# Nanobody mutations against a bacterial DUF309 domain-containing protein

Target, a DUF309 domain-containing protein: MTKNKTEEDYLLDGIDLFNSRKFYAAHDSWEYLWTEYPLKDSLFIQGLIQLSVAYFHITNLNLTGSKNLFNKSLPKLKKFPSSHRNINVEEIIILAEKSLNKVIDIDKVNQFDWSLVPQIKLKK

Starting nanobody (both chains are numbered sequentially): QVQLVESGGGLVQAGGSLRLSCAASGYTFGISAMGWFRQAPGKEREGVAAMDFPLEITLYADSVKGRFTISRDKGKNTVYLQMDSLKPEDTATYYCAARRGIASGDEFQHWGQGTQVTVSS

Computed backbone of the complex, before any changes:
């Protein structure tokens, strides 16, 4: 009998994947969480999904798709406190806004500054 | 189980419009996408339009872009297909489909019975 992953396991797995820049896989983990669990903060998880896909689009040479997903993600994340689910949401928002501004200003994906991608850190 | 029920099909003259409706009922928790497919006699079923709910995006077949619009009722698992500028080649059985859980956006597991759209020349 294999042990089923918990709600928190899907969140944390998505964080690990995101921090490893495996953005498509991070979105998969968080989308599973979003679809299969009755979340009180589903908007927050949706914001994380959209954030990860925004960065995925940069890796997939799609600046237009990236801009679209940042614009959907940021308003959702901004509805939550600076610390939510033990995540430093404020830092994510700051770096995501800088990432969006960079994506708007460039013509080619190789001009993107990958140091602007947040590392999602747990606060305790 | 989820049940998908299409409505709004019918006979229309070329250049006309129809609005298809698809209501999901039963166990709808976890549905992450809904879309429309069509199949004409003797042809393969083809995707027409889809909406991905977590990403809030829509996708259209090239043959219907600018003429068809997919939309969703707020907070409900109901989608619509507004079909404008209809052509005889749009004649087909139209199926609503739904995806539960995650996929790369291409696996639909639940299907309606279909509704006939016939466009006369």
């Amino acid at each position: 009998m294999t042990k089923n992953k918990t709600e928190e396991d899907y969140l944390l797995d998505g964080i690990d994947l995101f921090n490893s820049r495996k953005f498509y896989a991070a979105h998969d983990s968080w989308e599973y969480l979003w679809t299969e669990y009755p979340l009180k903060d589903s908007l927050f998880i949706q914001g994380l999904i959209q954030l990860s896909v925004a960065y995925f689009h940069i890796t997939n040479l799609n600046l237009t798709g990236s801009k679209n997903l940042f614009n959907k993600s940021l308003p959702k994340l901004k509805k939550f406190p600076s610390s939510h689910r033990n995540i430093n949401v404020e830092e994510i928002i700051i770096l995501a806004e800088k990432s969006l501004n960079k994506v708007i200003d460039i013509d080619k994906v190789n001009q993107f500054d990958w140091s602007l991608v947040p590392q999602i850190k747990l606060k305790k | 189980q989820v049940q998908l029920v299409e409505s709004g099909g019918g006979l229309v003259q070329a250049g006309g419009s129809l609005r298809l409706s698809c209501a999901a009922s039963g166990y709808t928790f976890g549905i992450s996408a809904m879309g429309w497919f069509r199949q004409a006699p003797g042809k393969e079923r083809e995707g027409v339009a889809a909406m991905d709910f977590p990403l809030e995006i829509t996708l259209y077949a090239d043959s219907v872009k600018g003429r068809f619009t997919i939309s969703r009722d707020k907070g409900k698992n109901t989608v619509y297909l507004q079909m404008d500028s209809l052509k005889p080649e749009d004649t087909a059985t139209y199926y609503c489909a739904a995806r539960r859980g995650i996929a790369s956006g291409d696996e639909f597991q639940h299907w309606g019975q279909g509704t006939q759209v016939t466009v006369s020349s």

Every structure here, and every gain, loss or tie, is computed rather than measured.

## The CDR2 loop and nearby CDR3

Problem: Binder Pro54 in CDR2 rests on target Glu31 and Trp34, and Arg99 in CDR3 forms a salt bridge with Glu31. What does P54V+R99S do?

Solution: Predicted binding is about unchanged, so the starting design remains the parent sequence. Val54 adds contact with target Ile49, while Ser99 gives up the bridge. The effects may cancel, or both may be small.

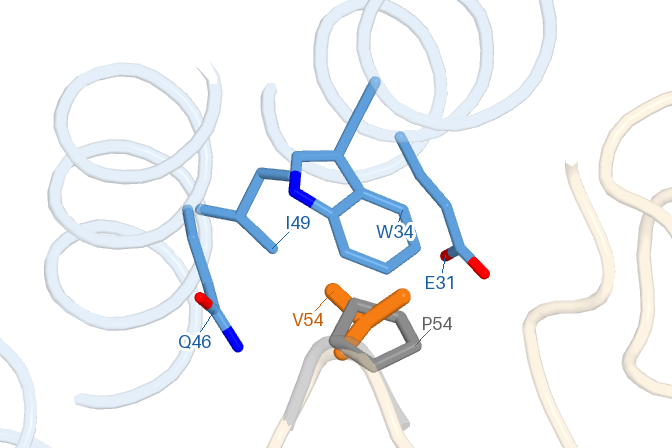
P54V beside target Glu31, Trp34, Gln46 and Ile49, with the old side chain gray, the new one orange and the target blue. Only one of the repeated predictions is pictured each time, with dashes for its possible hydrogen bonds; the text goes by what most predictions agree on, which may be fewer bonds.

Problem: Pro54 also hydrogen-bonds through its backbone to target Gln46 and Gln50. How does P54I fare alone?

Solution: It is predicted to strengthen binding and is carried forward. Ile54 keeps proline's contacts and reaches target Ile49, although Arg99's salt bridge lapses. The larger nonpolar side chain probably fills the space by Trp34 and Ile49 more fully.

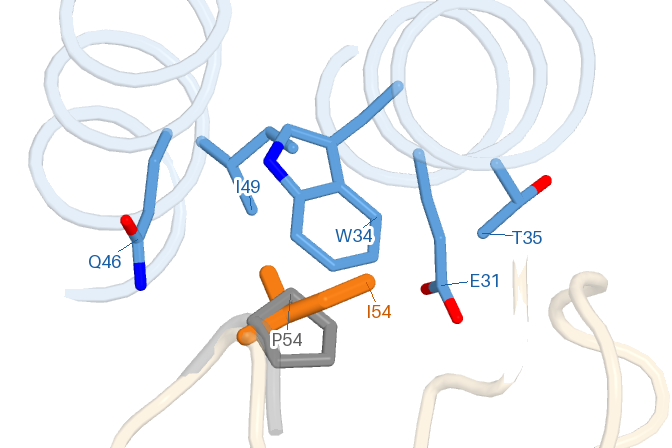
P54I with target Glu31, Trp34, Gln46 and Ile49.

Problem: Binder Arg100 and Asp106 in CDR3 have no stable contact with the target. What follows from R100K+D106Y?

Solution: The pair is expected to help, and both mutations join the parent sequence. Neither new residue settles against the target, so contacts do not explain the gain.

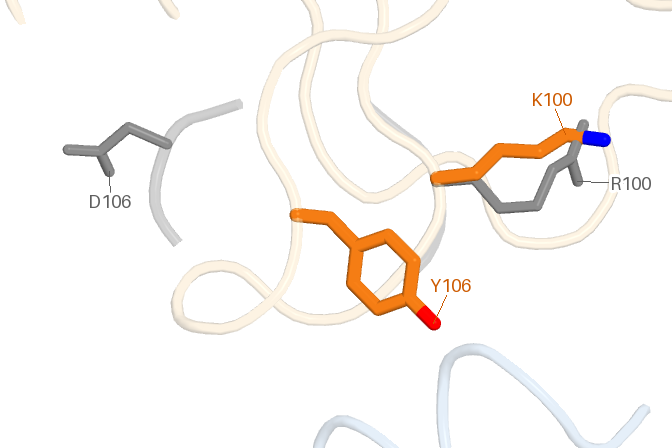
R100K+D106Y, with the old binder laid onto the new pose and no target residue near enough to draw.

Problem: Binder Leu55 in CDR2 lies against target Val53 and Leu69, while Gly101 in CDR3 grazes Thr35 and Glu36. What about L55S+G101N?

Solution: This trial is predicted to weaken binding greatly and is discarded. No reliable binding arrangement emerges. Small, polar serine may leave a hydrophobic patch uncovered, but Asn101 could share the blame.

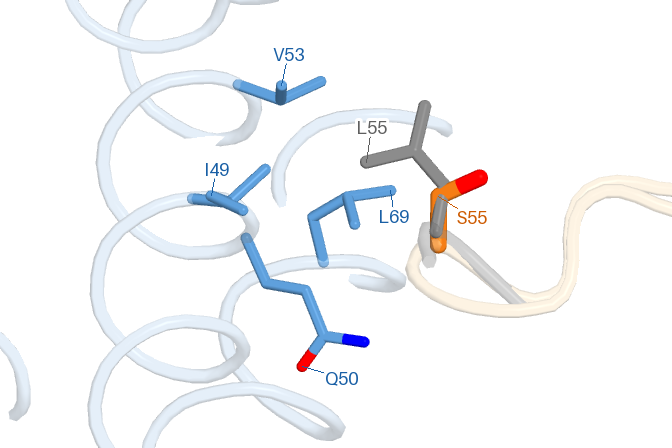
L55S laid onto the parent's pose, near target Ile49, Gln50, Val53 and Leu69.

Problem: Binder Glu56 hydrogen-bonds to target Gln50, contacts Lys72 and forms a salt bridge with Lys76. What is the effect of E56D?

Solution: Affinity is expected to fall sharply, so glutamate stays. Asp56 retains these contacts and adds a hydrogen bond to target Gln46, and Arg99's bridge returns. The contacts do not explain the loss, though the shorter side chain may strain to reach its partners.

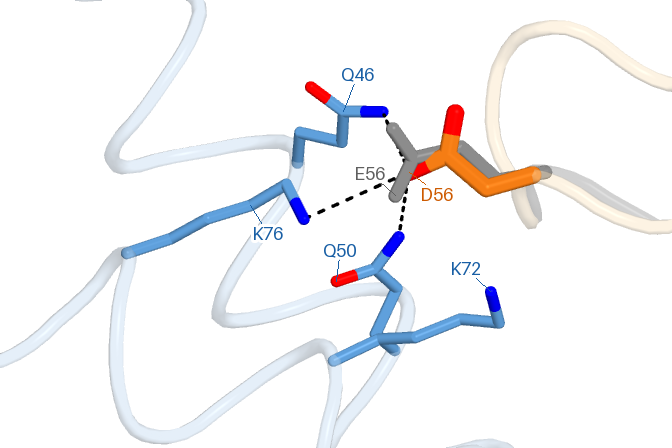
E56D among target Gln46, Gln50, Lys72 and Lys76.

## CDR1 and CDR3 around target Thr35

Problem: Binder Gly101 skims target Thr35 and Glu36, and Ser104 has no lasting contact. How does G101N+S104L compare with the parent sequence?

Solution: It is expected to hurt and is dropped. Asn101 only brushes Glu36, Leu104 finds no partner, and binder Phe29 loses contact with Thr35. Replacing flexible glycine may disturb the loop, though neither mutation is isolated.

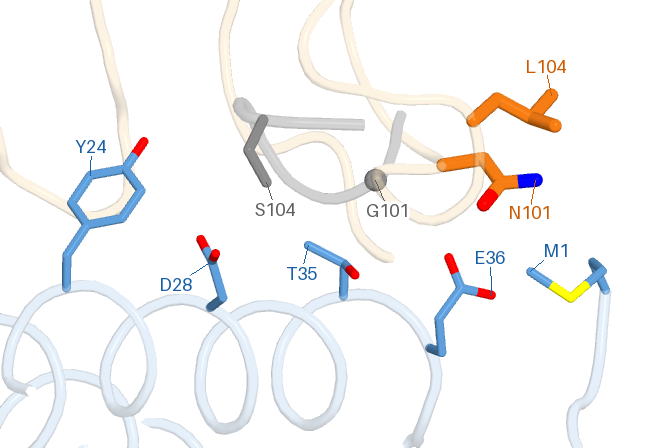
G101N+S104L with target Tyr24, Asp28, Thr35 and Glu36.

Problem: Binder Gly30 in CDR1 makes only glancing contact with target Thr35. What does G30N do?

Solution: Weaker binding is predicted, and the mutation is not kept. Asn30 leans on Thr35 and hydrogen-bonds to its backbone, but binder Phe29 loses its contact there. The new bond may not repay the disruption.

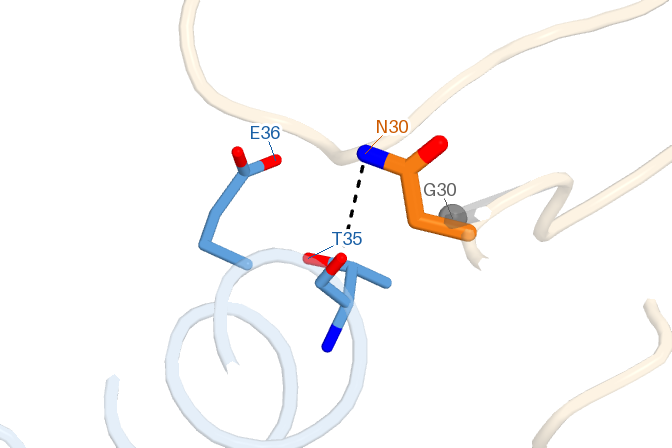
G30N next to target Thr35 and Glu36.

Problem: With Gly30 just brushing target Thr35, and binder Gly105 in CDR3 lacking a steady partner, what comes of G30R+G105M?

Solution: The combination is expected to enhance affinity and becomes the parent sequence. Arg30 lies on target Trp34 and hydrogen-bonds to the backbone of Trp34, Tyr37 and Leu39, plausibly capping the helix end with its positive charge. Met105 settles on target Tyr24 and His27. Binder Thr28 gains Glu36, and residues 29 and 30 bond backbone to backbone with Thr35. Either mutation, or both, could supply the gain.

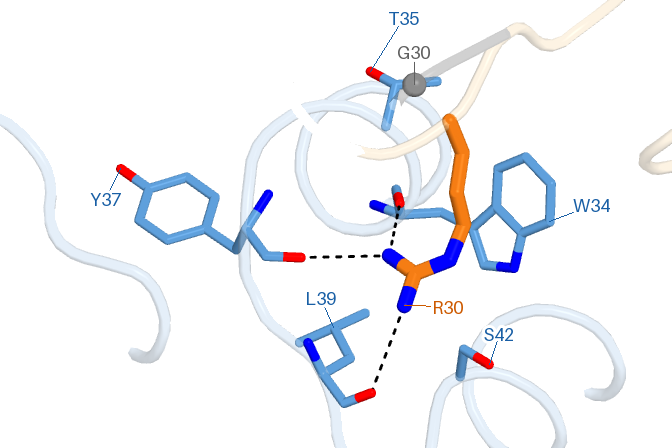
G30R with target Trp34, Thr35, Tyr37 and Leu39.

## The CDR1 and CDR2 contact patches

Problem: Binder Phe29 covers target Glu36, Tyr37 and Pro38, and Arg30 grips the neighboring backbone. What happens with F29M+R30T?

Solution: A large drop in affinity is predicted, leaving the parent sequence in place. Met29 hardly meets the target, Thr30 merely rests on Thr35, and binder Thr28 releases Glu36. Threonine is probably too short to replace arginine's hydrogen bonds, and methionine may add to the loss.

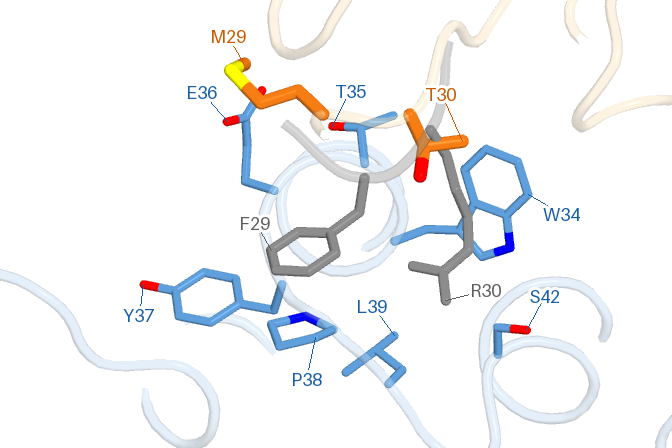
F29M+R30T along target Trp34 through Leu39.

Problem: Binder Leu55 sits on target Val53 and Leu69, and Glu56 pairs with Lys76. How does L55F+E56R fare?

Solution: It is expected to hurt severely and is set aside. The complex cannot be modelled with confidence. Arginine would bring positive charge toward target Lys72 and Lys76, and phenylalanine might crowd leucine's site.

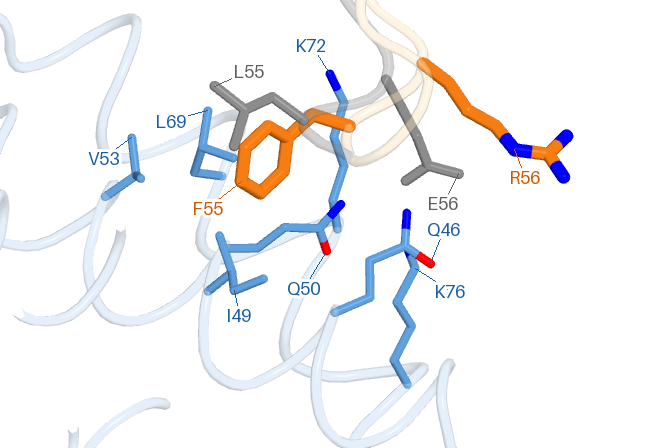
L55F+E56R laid onto the parent's pose, near target Val53, Leu69, Lys72 and Lys76.

Problem: Binder Phe29 spans target Glu36, Tyr37 and Pro38. What does F29S change?

Solution: It is predicted to weaken binding, so phenylalanine stays. Ser29 touches only Glu36, and the binder's Thr28 and Ser32 lose hydrogen bonds to target Glu36 and Glu31. Serine probably offers too little nonpolar surface to steady the loop.

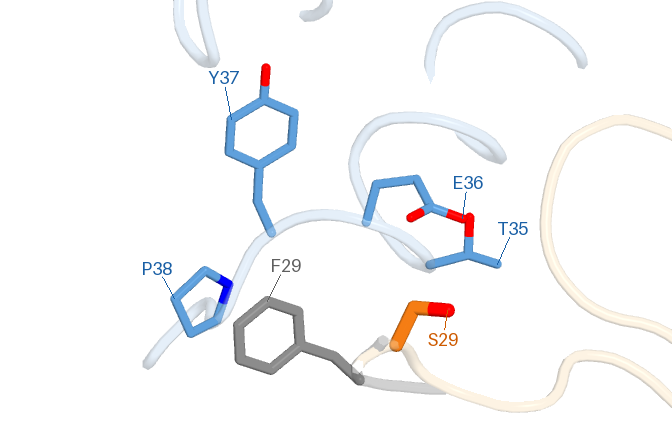
F29S beside target Glu36, Tyr37 and Pro38.

Problem: Phe29 also shares a backbone hydrogen bond with target Thr35, while binder Met105 lies on Tyr24 and His27. What about F29V+M105I?

Solution: Little change in affinity is expected, and the parent sequence stands. Val29 preserves phenylalanine's contacts, suggesting that a ring is unnecessary. Ile105 keeps Tyr24 but loses His27.

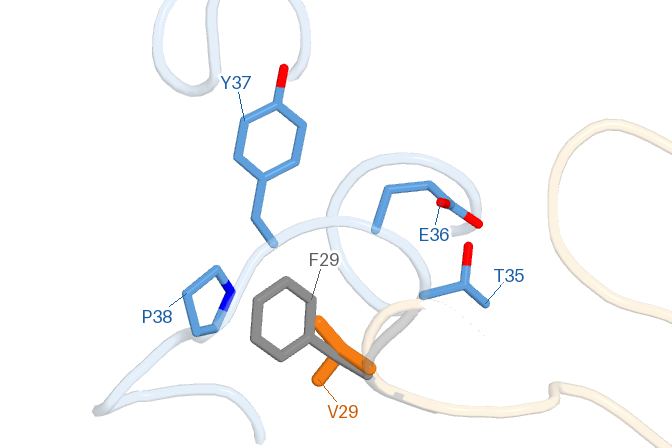
F29V with target Thr35, Glu36, Tyr37 and Pro38.

Problem: What does F29Y do where the binder's phenylalanine meets target Glu36, Tyr37 and Pro38?

Solution: The predicted effect is neutral, and it is not adopted. Tyr29 makes the same contacts, and its hydroxyl apparently adds little.

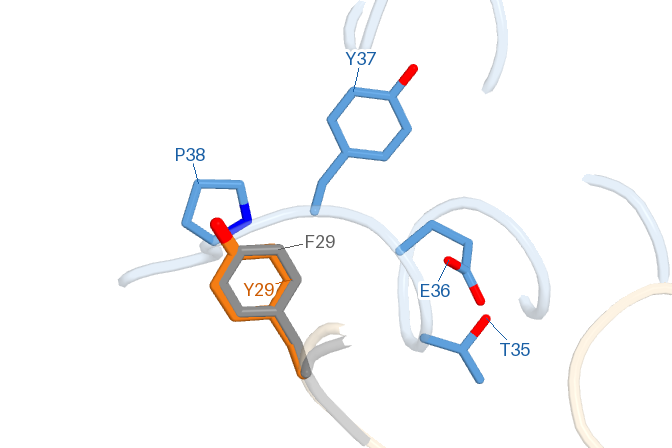
F29Y against target Glu36, Tyr37 and Pro38.

Problem: Binder Arg30 bonds to the target backbone at Trp34, Tyr37 and Leu39, and Ile54 nestles against Glu31, Trp34 and Ile49. What results from R30N+I54T?

Solution: The pair is expected to reduce affinity greatly and is discarded. Asn30 touches Thr35 and Glu36 without arginine's bonds. Thr54 keeps its neighbors and hydrogen-bonds to Glu31, but binder Asp52 now sits near that like charge. The lost arginine bonds likely matter, and a more polar residue 54 may too.

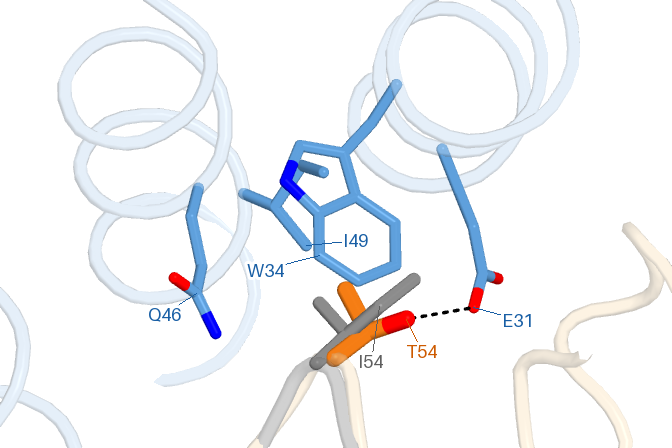
I54T with target Glu31, Trp34, Gln46 and Ile49.

Problem: Binder Thr28 hydrogen-bonds to target Glu36, and Ile54 contacts Glu31, Trp34 and Ile49. How does T28Y+I54L compare?

Solution: Binding is predicted to hold about level, so neither mutation is kept. Tyr28 scarcely reaches Glu36, while Leu54 retains isoleucine's contacts and also presses on Gln46. Both seem tolerated, unless their effects offset.

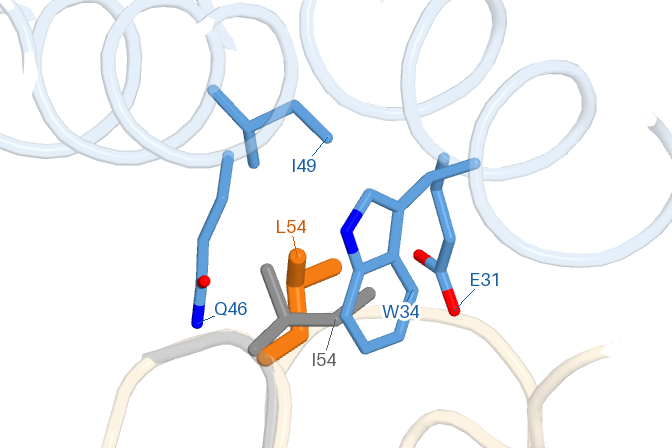
I54L with target Glu31, Trp34, Gln46 and Ile49.

Problem: Binder Thr28 both touches and hydrogen-bonds to target Glu36. What does T28N do?

Solution: It is expected neither to help nor to hurt, and threonine remains. Asn28 reproduces both contacts, as another small hydrogen-bond donor plausibly would.

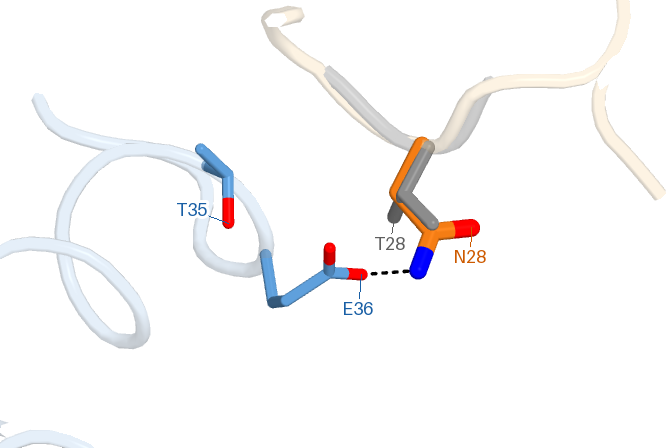
T28N beside target Thr35 and Glu36.

Problem: Binder Phe29 bonds to target Thr35 backbone to backbone, and Phe53 in CDR2 bonds through its backbone to Gln46. What follows from F29P+F53L?

Solution: Affinity is expected to decline, and the pair is dropped. Leu53 keeps its bond. Pro29 covers target Thr35 through Pro38 but loses the backbone bond, perhaps because proline lacks an amide hydrogen. Binder Thr28 and Met105 also lose hydrogen bonds, and leucine's part is unresolved.

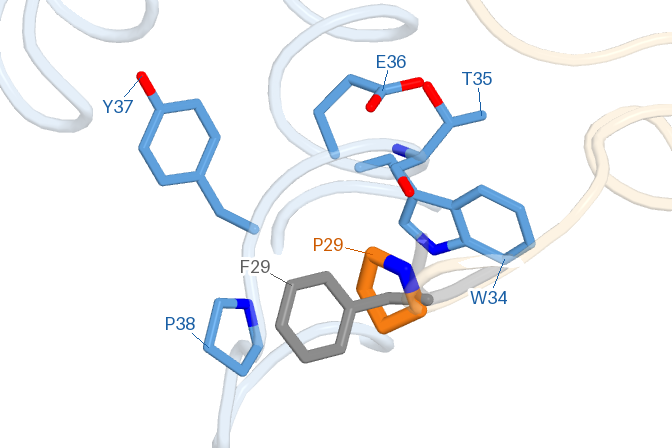
F29P along target Trp34 through Pro38.

Problem: Binder Arg30 lies over target Trp34 and reaches the backbone of Trp34, Tyr37 and Leu39. What is the effect of R30H?

Solution: It is predicted to weaken binding greatly, so arginine stays. His30 rests on Thr35 and bonds only to that residue's backbone. This single mutation suggests that arginine's reach and multiple hydrogen-bond donors matter.

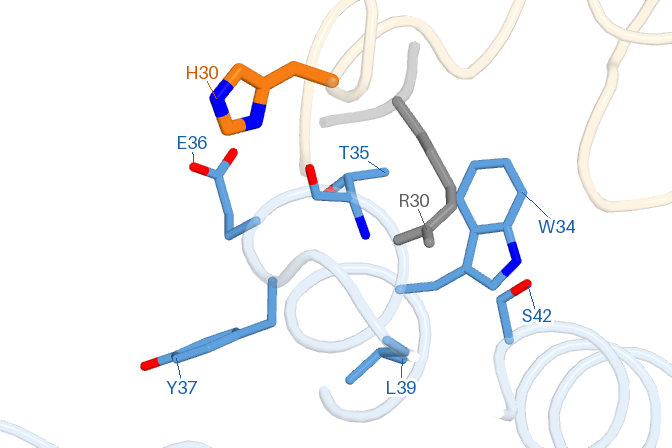
R30H with target Trp34, Thr35, Tyr37 and Leu39.

## The whole interface

The best design carries G30R+P54I+R100K+G105M+D106Y and is predicted to bind far more strongly than the start, with a confidently modelled interface.

Its sequence: QVQLVESGGGLVQAGGSLRLSCAASGYTFRISAMGWFRQAPGKEREGVAAMDFILEITLYADSVKGRFTISRDKGKNTVYLQMDSLKPEDTATYYCAARKGIASMYEFQHWGQGTQVTVSS

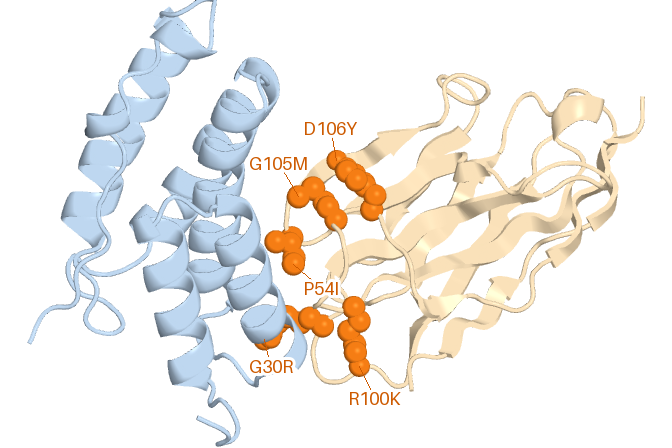
The final complex, with the target pale blue, the binder pale orange and side chains that differ from the start as orange spheres.

In CDR1, the predictions favor arginine at binder position 30, reaching the target backbone at Trp34, Tyr37 and Leu39. Position 29 suits phenylalanine, tyrosine or valine against target Tyr37 and Pro38, while position 28 is tolerant.

In CDR2, they favor isoleucine or leucine at 54 by target Trp34 and Ile49, leucine at 55 on Val53 and Leu69, and glutamate at 56 facing Lys72 and Lys76. In CDR3, methionine or isoleucine at 105 can cover target Tyr24. Lys100 and Tyr106 are favored as a pair, for reasons the contacts do not show.

The predictions argue against shorter polar residues at 30, serine at 29 and even the conservative aspartate at 56. Proline at 29, serine or phenylalanine at 55, arginine at 56 and asparagine at 101 also look risky, although each appears only alongside another mutation.